The surface that this antibody Fv covers on an archaeal DUF59 domain-containing protein is made of helices and neighbouring loops, with aromatic and aliphatic side chains lying among polar and acidic ones.

Target: MATSEQTLQKIKETPYPRPLYAIAIEIKADWKNPSIHAVPYLDVLAVLPSIDSQYGLDSGSTIVVYFLSNALTWRGETARRIKEELNKMLKEVGEIDRVSTSVY

Starting binder: VH: QVQLQQPGAELVKPGASVKLSCKASGYTFTNSDIHWVKQRPGRGLEWIGRILALSGKAAYNEKFKSKATLTVDKPSSTAYMALSSLTSADSAVYYCARVLLYGPETIDYWGQGTTLTVSS VL: QAVVTQESALTTSPGETVTLTCRSSTGAVTESNYANWVQEKPDHLFTGLIGGTTDRLPGVPARFSGSLIGDKAALTITGGQTEDEAIYFCALWFILYFVFGGGTKLTVL

Computed backbone of the complex, before any changes:
């Protein structure tokens, strides 16, 4: 189902830290043709509440790293903002300063 | 030049533990996962698990999760696999292998393997 | 867990083309399985050949190519050479983990 403009605005107004599934909705709305190598990780983000959540063998932080590592071709103001938001979450869990492959 | 350096052999007694090393060089260590693979004659290759060098977070094949512990030391660009409560079934060649975090998950460089012998 | 199956052995001759296959117990192999092909030569010398189903790794001779054929991943060696005698493993990605095939022993006579 397509995300309504109202729902998307509500997600954008949600204070940090936002649930990963909400961030994934905004990513999908902005990145119309996501890289086929990012899609598996984006789809996992869409069902996770937080960076500390578990998905199969992995934590949400690991999924965020895999997503960011495959999001090089996702560009623009929304991309920069969300990448910074995700990197902030990674830094706050004490594991990573920044994913090195997440450059413009 | 990318290299993953492993000791050639380890000899240990049943019931002991061992820590196998995998020293990476020639690339930015934190841009990769390190995967660990077990090879026994006639049994092919078994995936043990992987560790994300950037975060130190590991994931394990269920078969190995009570046997293996994966760690990394970022300053030395070294991955480790500790194997506990060793038995003769743990005698095998153990490889580390690099998988880059981006693109299709590709196993592009292999260590030479460590031959672990658990003496009876 | 998925089982990945390869031919146990194949024989070819110098100059011939040979194709190795890699099948999954879970169904057709697709691009999302990122089929990898790895060569093992004597004394446990492992060399990556192919990743992402088709992508030849740097330094790998052009005679090695990867593809999907029907429901399987395939490694084709076009104009095989005597040094291609080795064991070839495929590995399939099942989102977040690999499963290895049993390996194909290729003999070049």
């Amino acid at each position: 189902m397509a995300t309504s403009e109202q729902t998307l605005q509500k997600i954008k107004e949600t204070p940090y830290p936002r649930p990963l599934y909400a961030i994934a909705i905004e990513i999908k709305a902005d990145w119309k043709n996501p890289s086929i190598h990012a899609v598996p990780y984006l789809d996992v983000l869409a069902v996770l509440p937080s960076i500390d959540s578990q998905y199969g063998l992995d934590s949400g932080s690991t999924i965020v790293v895999y997503f960011l590592s495959n999001a090089l071709t996702w560009r623009g103001e929304t991309a920069r903002r969300i990448k910074e938001e995700l990197n902030k979450m990674l830094k706050e869990v004490g594991e990573i300063d920044r994913v090195s492959t997440s450059v413009y | 030049q990318v290299q993953l350096q492993q000791p050639g052999a380890e000899l240990v007694k049943p019931g002991a533990s061992v820590k196998l090393s995998c020293k990476a060089s020639g690339y930015t260590f934190t841009n990769s996962d390190i995967h660990w693979v077990k090879q026994r004659p006639g049994r092919g290759l078994e995936w043990i698990g992987r560790i994300l060098a950037l975060s130190g977070k590991a994931a394990y094949n269920e078969k190995f999760k009570s046997k293996a512990t994966l760690t990394v030391d970022k300053p030395s660009s070294t991955a480790y696999m500790a194997l506990s409560s060793l038995t003769s079934a743990d005698s095998a060649v153990y490889y580390c292998a690099r998988v880059l975090l981006y693109g299709p998950e590709t196993i592009d460089y292999w260590g030479q393997g460590t031959t672990l012998t658990v003496s009876s | 867990q998925a089982v990945v199956t390869q031919e146990s052995a194949l024989t070819t001759s110098p100059g011939e083309t040979v194709t190795l296959t890699c099948r999954s117990s879970t169904g057709a192999v697709t691009e999302s399985n990122y089929a990898n092909w790895v060569q093992e030569k004597p004394d446990h010398l492992f060399t990556g050949l192919i990743g992402g189903t088709t992508d030849r790794l740097p330094g790998v001779p052009a005679r090695f190519s990867g593809s999907l054929i029907g429901d399987k991943a395939a490694l084709t060696i076009t104009g095989g050479q005597t040094e291609d005698e080795a064991i070839y493993f495929c590995a399939l990605w099942f989102i977040l983990y690999f499963v290895f095939g049993g390996g194909t022993k290729l003999t070049v006579l």

Nothing here is measured: the structures are predicted, and each effect comes from comparing one modelled interface with another. Binder residues are marked HC (heavy chain) or LC (light chain) and numbered sequentially along each chain; unmarked residues belong to the target. Each step alters the template, the best design so far.

With HC p.Tyr102Lys and HC p.Gly103Ser, the predicted hold of the binder on the target loosens. Position 102 only grazes Ser69 and Asn70 either way. The serine keeps the backbone hydrogen bond to Asn70 and meets His37, but HC Pro104 loses His37 and HC Leu101 loses its bond to Asn70. Adding a side chain in place of glycine may unsettle this CDR-H3 loop. The template stays.

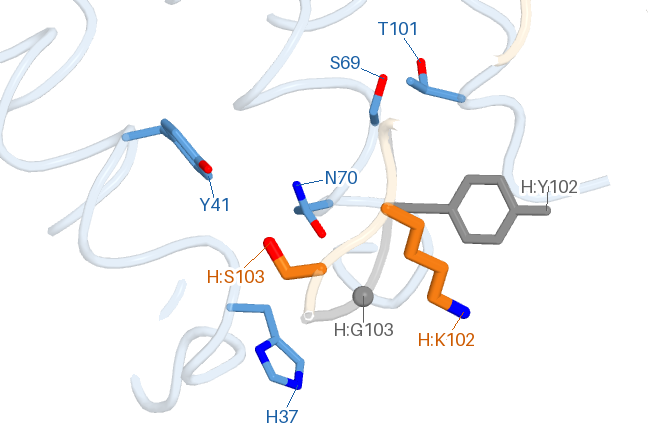
HC p.Tyr102Lys and HC p.Gly103Ser near His37, Ser69 and Asn70, with old side chains gray, new ones orange and target residues blue. Here and below, any dashes link polar atoms that lie close in one sampled model; the text follows the consensus of the predictions, so the two can differ.

Combining HC p.Leu54Phe with HC p.Gly103Pro renders the binder far less potent in the prediction. In the template, HC Leu54 lies against Val65, Ile96 and Val99, and HC Gly103 bonds to Asn70. The variant cannot be placed reliably, so no new contacts explain the loss, although proline could restrict the loop's backbone. Both changes are dropped.

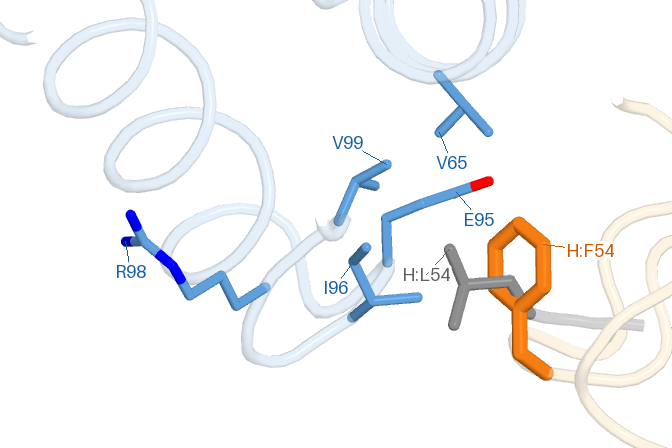
HC p.Leu54Phe beside Val65, Ile96 and Val99.

The modelled complex suggests that HC p.Arg50Asp with HC p.Tyr102Val leaves binding about the same. A salt bridge to Asp58 and a hydrogen bond to Tyr66 give way to an acid facing an acid, while position 102 stays marginal. HC Lys57 also loses Glu95. New contacts from HC Glu105 to Tyr41 and Tyr66, and from LC Trp93 to Tyr41, may compensate. The template stands.

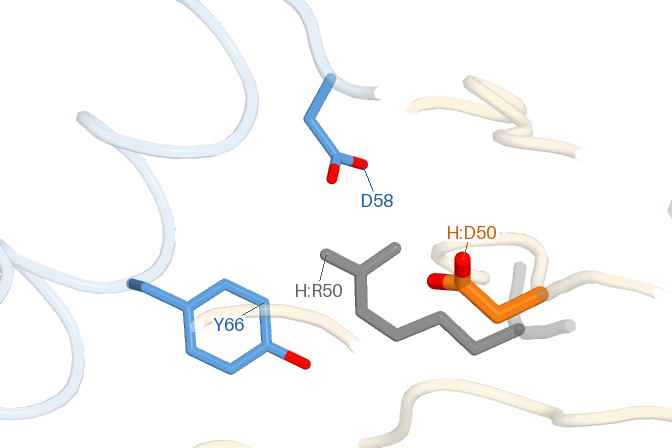
HC p.Arg50Asp beside Asp58 and Tyr66.

With HC p.Arg50Tyr and HC p.Ser55Ala, the computed hold is essentially unchanged. The tyrosine hydrogen-bonds to Asp58, and HC Lys57 takes over the salt bridge to it, perhaps making up for the arginine. The alanine touches Glu95 and Ile96 just as serine does. Neither change is kept.

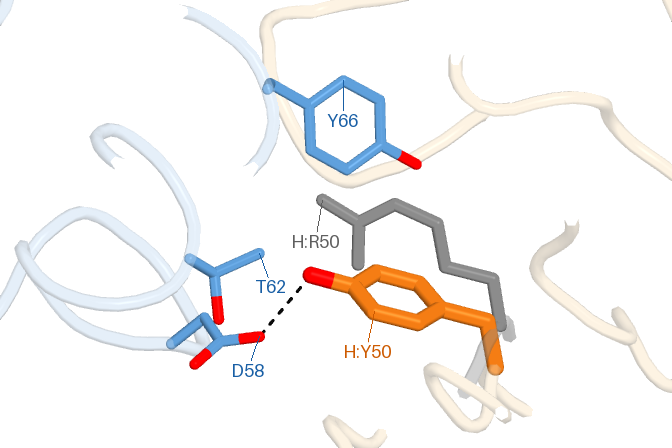
HC p.Arg50Tyr with Asp58, Thr62 and Tyr66.

The pair HC p.Asp33Glu and HC p.Leu52Phe is predicted to render the binder much less potent. The original aspartate hydrogen-bonds to Tyr66, and the leucine rests on Thr62 and Val65. Both replacements are larger and may crowd this helix, but no dependable pose shows whether they do. The template is retained.

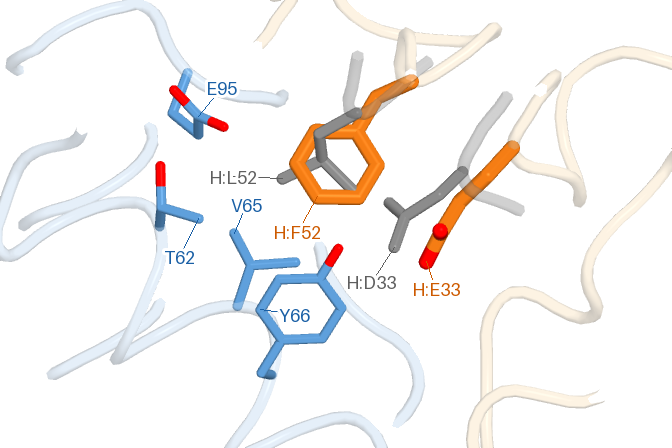
HC p.Asp33Glu and HC p.Leu52Phe near Thr62, Val65 and Tyr66.

The model suggests that HC p.Lys57Ser with LC p.Leu96Ile loosens binding. The serine exchanges a salt bridge with Glu95 for hydrogen bonds to Asp58 and Thr62. The isoleucine, branched nearer the backbone than leucine, keeps Asp58 and Tyr66 and gains Leu57, but loses Tyr55 and Ile63. Either exchange could be costly, and both are discarded.

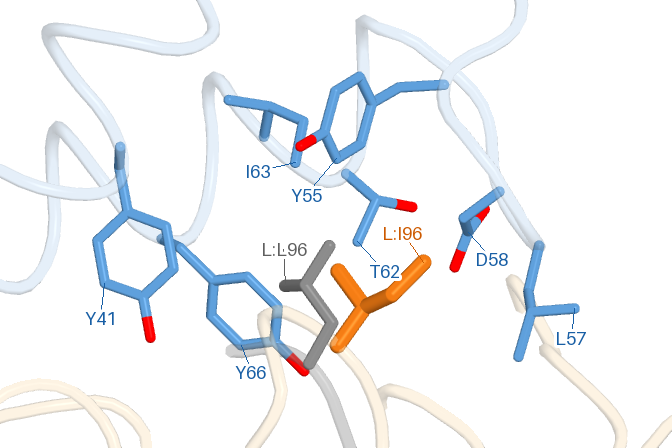
LC p.Leu96Ile among Tyr55, Leu57, Asp58, Ile63 and Tyr66.

With HC p.Leu54Ile and HC p.Ser55Thr, the predicted hold tightens. Locally, contact shrinks: the isoleucine keeps Val65 but leaves Ile96 and Val99, and the threonine leaves Glu95 and Ile96 to brush Val65. Elsewhere, HC Leu52 reaches Tyr66, LC Trp93 hydrogen-bonds to Tyr41, and LC Ile95 settles against that same ring. The two β-branched residues may therefore help by adjusting how the binder sits. This design becomes the template.

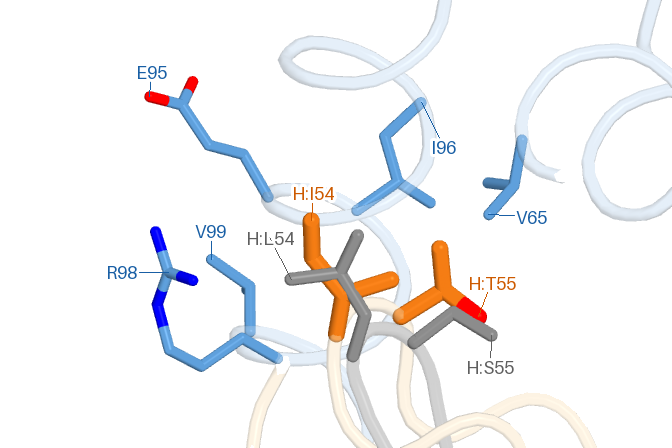
HC p.Leu54Ile and HC p.Ser55Thr near Val65, Glu95, Ile96 and Val99.

Introducing HC p.Ile54Arg and HC p.Gly103Asp renders the binder neither more nor less potent in the model. The arginine gives up Val65 and skims Ser69, the aspartate loses the backbone bond to Asn70, and the pose shifts. HC Pro104 moves from His37 to Tyr41 and Tyr66, while HC Glu105 replaces LC Tyr34 in bonding to His37. These trades appear to balance, and the template stays.

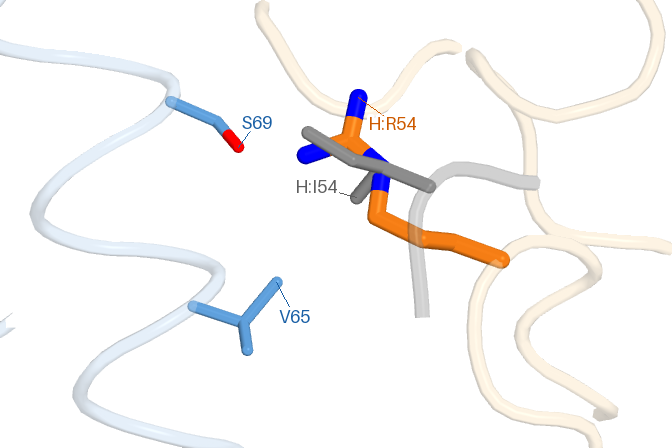
HC p.Ile54Arg with Val65 and Ser69.

The modelled complex indicates that HC p.Ala59Tyr with LC p.Leu96Gln weakens binding. The tyrosine adds hydrogen bonds to Ser59 and Thr62, and the glutamine bonds to the backbone of Tyr55 and Leu57. However, leucine's contacts with Thr62, Ile63 and Tyr66 vanish, as does the bond from LC Tyr34 to His37. Polar groups must shed water to pair, so the new bonds may not repay the lost packing. The pair is set aside.

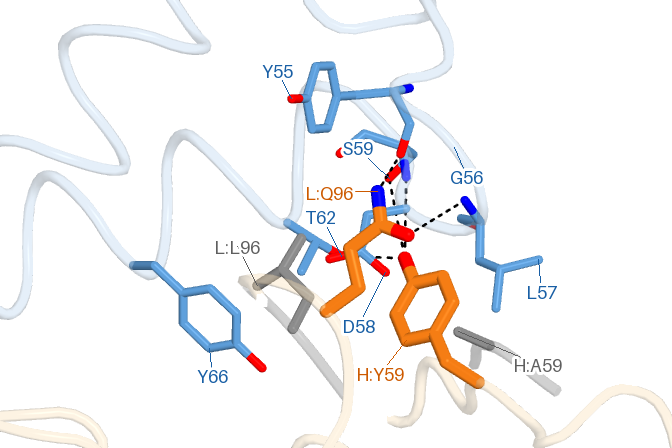
HC p.Ala59Tyr and LC p.Leu96Gln around Tyr55, Leu57, Ser59, Thr62 and Tyr66.

With HC p.Tyr102Glu and LC p.Thr54Ser, the computed hold grows firmer. Where tyrosine only grazes Ser69 and Asn70, glutamate lies against Leu72, and LC Ile95 gains Val44. LC position 54 has no lasting contact in either form. Added packing is a plausible cause, though the two changes are not tested apart. Both enter the template.

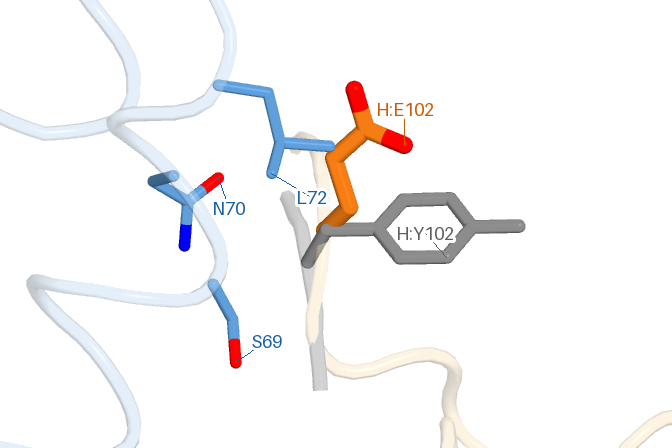
HC p.Tyr102Glu near Ser69, Asn70 and Leu72.

Together, HC p.Glu102Arg and HC p.Glu105Pro leave the predicted potency about level. Arginine also lies against Leu72, which suggests that a long side chain serves here whatever its charge. The proline forfeits a hydrogen bond to Tyr41 and contact with Tyr66, and the contacts do not reveal why this costs so little. The template is unchanged.

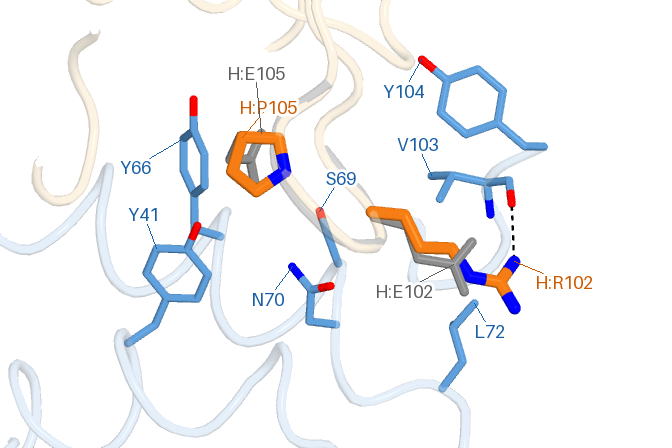
HC p.Glu102Arg and HC p.Glu105Pro with Tyr41, Tyr66 and Leu72.

The model suggests that HC p.Arg50Lys with HC p.Leu52Phe loosens binding. Lysine preserves the Asp58 salt bridge and bonds to Tyr66, while phenylalanine meets Thr62, Val65 and Tyr66 as leucine does. Further away, LC Ile95 loses Val44 and LC Leu96 trades Thr62 for Tyr55. Since both designs with this phenylalanine fare worse, its bulk is the likelier cause. Neither change is adopted.

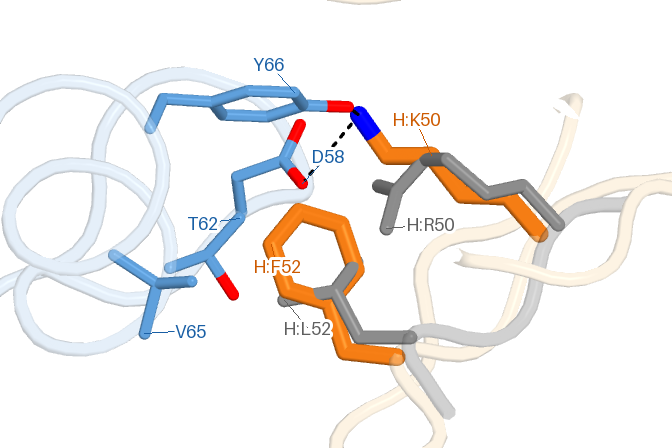
HC p.Arg50Lys and HC p.Leu52Phe facing Asp58, Thr62, Val65 and Tyr66.

With HC p.Asp33Ala and HC p.Thr106Ser, the modelled hold tightens. The alanine gives up the hydrogen bond to Tyr66 and scarcely reaches the ring, and position 106 stays clear of the target. Other contacts fall away too, including HC Glu102 with Leu72, so contacts do not explain the gain. Removing a partly buried charge is one possibility. This design is the new template.

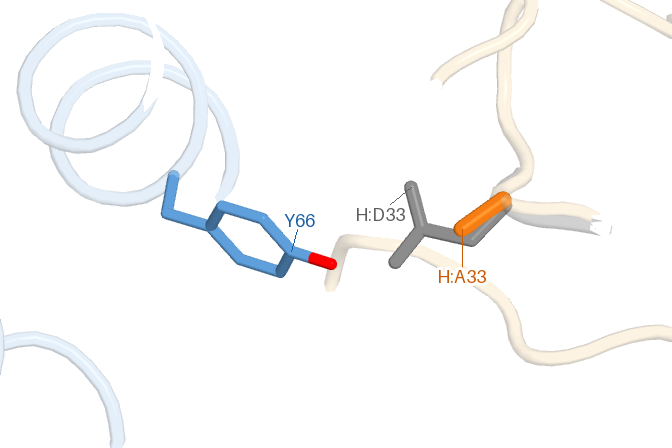
HC p.Asp33Ala beside Tyr66.

The combination of HC p.Lys57Glu and LC p.Leu96Ile is expected to render the binder far less potent. Although the glutamate hydrogen-bonds to Ser59, Ser61 and Thr62, it breaks the Glu95 salt bridge and puts negative charge near both Asp58 and Glu95. The isoleucine loses Ile63 and Tyr66. The drop exceeds that of the earlier step pairing this isoleucine with serine, which points to repulsion, although the templates differ. Both changes are dropped.

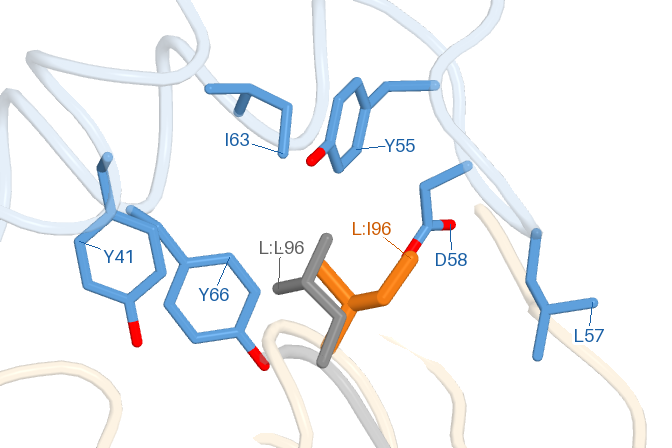
LC p.Leu96Ile with Asp58, Ile63 and Tyr66.

The modelled complex suggests that HC p.Ala33Asp with HC p.Glu105Pro loosens binding. The aspartate recovers its hydrogen bond and packing with Tyr66, while the proline loses Tyr41. Because this proline is tolerated in an earlier step, suspicion falls on the returning charge, though neither step isolates it. The template stands.

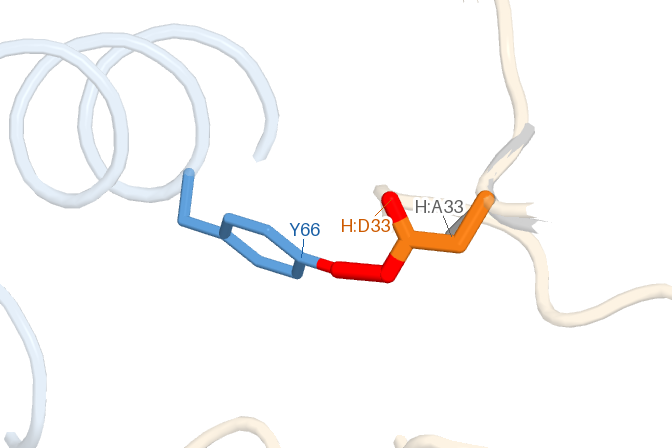
HC p.Ala33Asp beside Tyr66.

With HC p.Thr55Asn and HC p.Glu102Lys, the predicted hold is much the same. In this template the threonine touches Glu95, whereas asparagine only brushes Val65. Lysine reaches Leu72 instead of Ser69, and HC Glu105 loses its bond to Tyr41. Position 102 again appears to accept either charge. The template is kept.

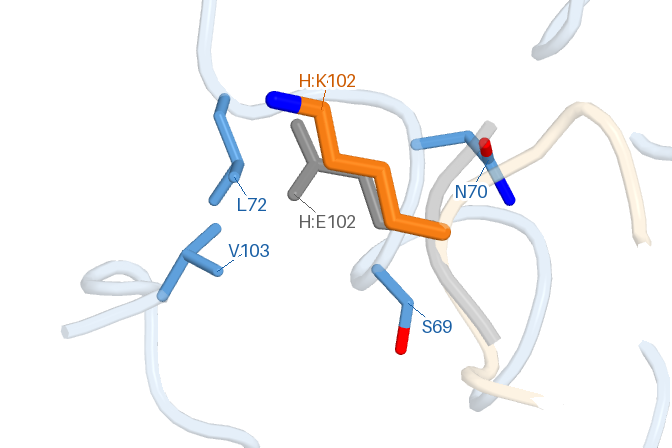
HC p.Thr55Asn's companion change, HC p.Glu102Lys, near Ser69, Asn70 and Leu72.

The best design overall carries HC p.Asp33Ala, p.Leu54Ile, p.Ser55Thr, p.Tyr102Glu and p.Thr106Ser, together with LC p.Thr54Ser. Its interface is modelled with confidence, and it is predicted to bind far better than the starting binder.

Final binder: VH: QVQLQQPGAELVKPGASVKLSCKASGYTFTNSAIHWVKQRPGRGLEWIGRILAITGKAAYNEKFKSKATLTVDKPSSTAYMALSSLTSADSAVYYCARVLLEGPESIDYWGQGTTLTVSS VL: QAVVTQESALTTSPGETVTLTCRSSTGAVTESNYANWVQEKPDHLFTGLIGGTSDRLPGVPARFSGSLIGDKAALTITGGQTEDEAIYFCALWFILYFVFGGGTKLTVL

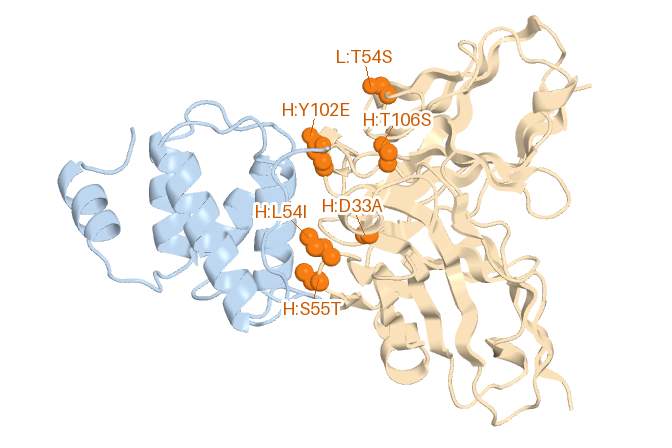
The whole final complex, with the target pale blue, the binder pale orange and side chains that differ from the start as orange spheres.

For this target, the predictions favor leucines around the helix bearing Tyr66: HC Leu52 against Thr62, Val65 and Tyr66, and LC Leu96 against Asp58, Ile63 and Tyr66. Beside them, they prefer alanine at HC 33 and the β-branched pair HC Ile54 and HC Thr55, which ends up against Glu95, Ile96 and Val99. The acidic patch suits a positive side chain at HC 57, facing Glu95, while the bridge from HC Arg50 to Asp58 appears replaceable. In CDR-H3, the backbones of HC Leu101 and HC Gly103 hold Asn70, and HC 102 accepts a long side chain of either charge. HC Pro104 and LC Tyr34 cover His37, and HC Glu105 bonds to Tyr41.

The predictions argue against an acid at HC 33 or HC 57, phenylalanine at HC 52 or HC 54, serine or proline at HC 103, and trading the packing of LC Leu96 for hydrogen bonds. Because every change is tested with a partner, these preferences for single positions remain inferences.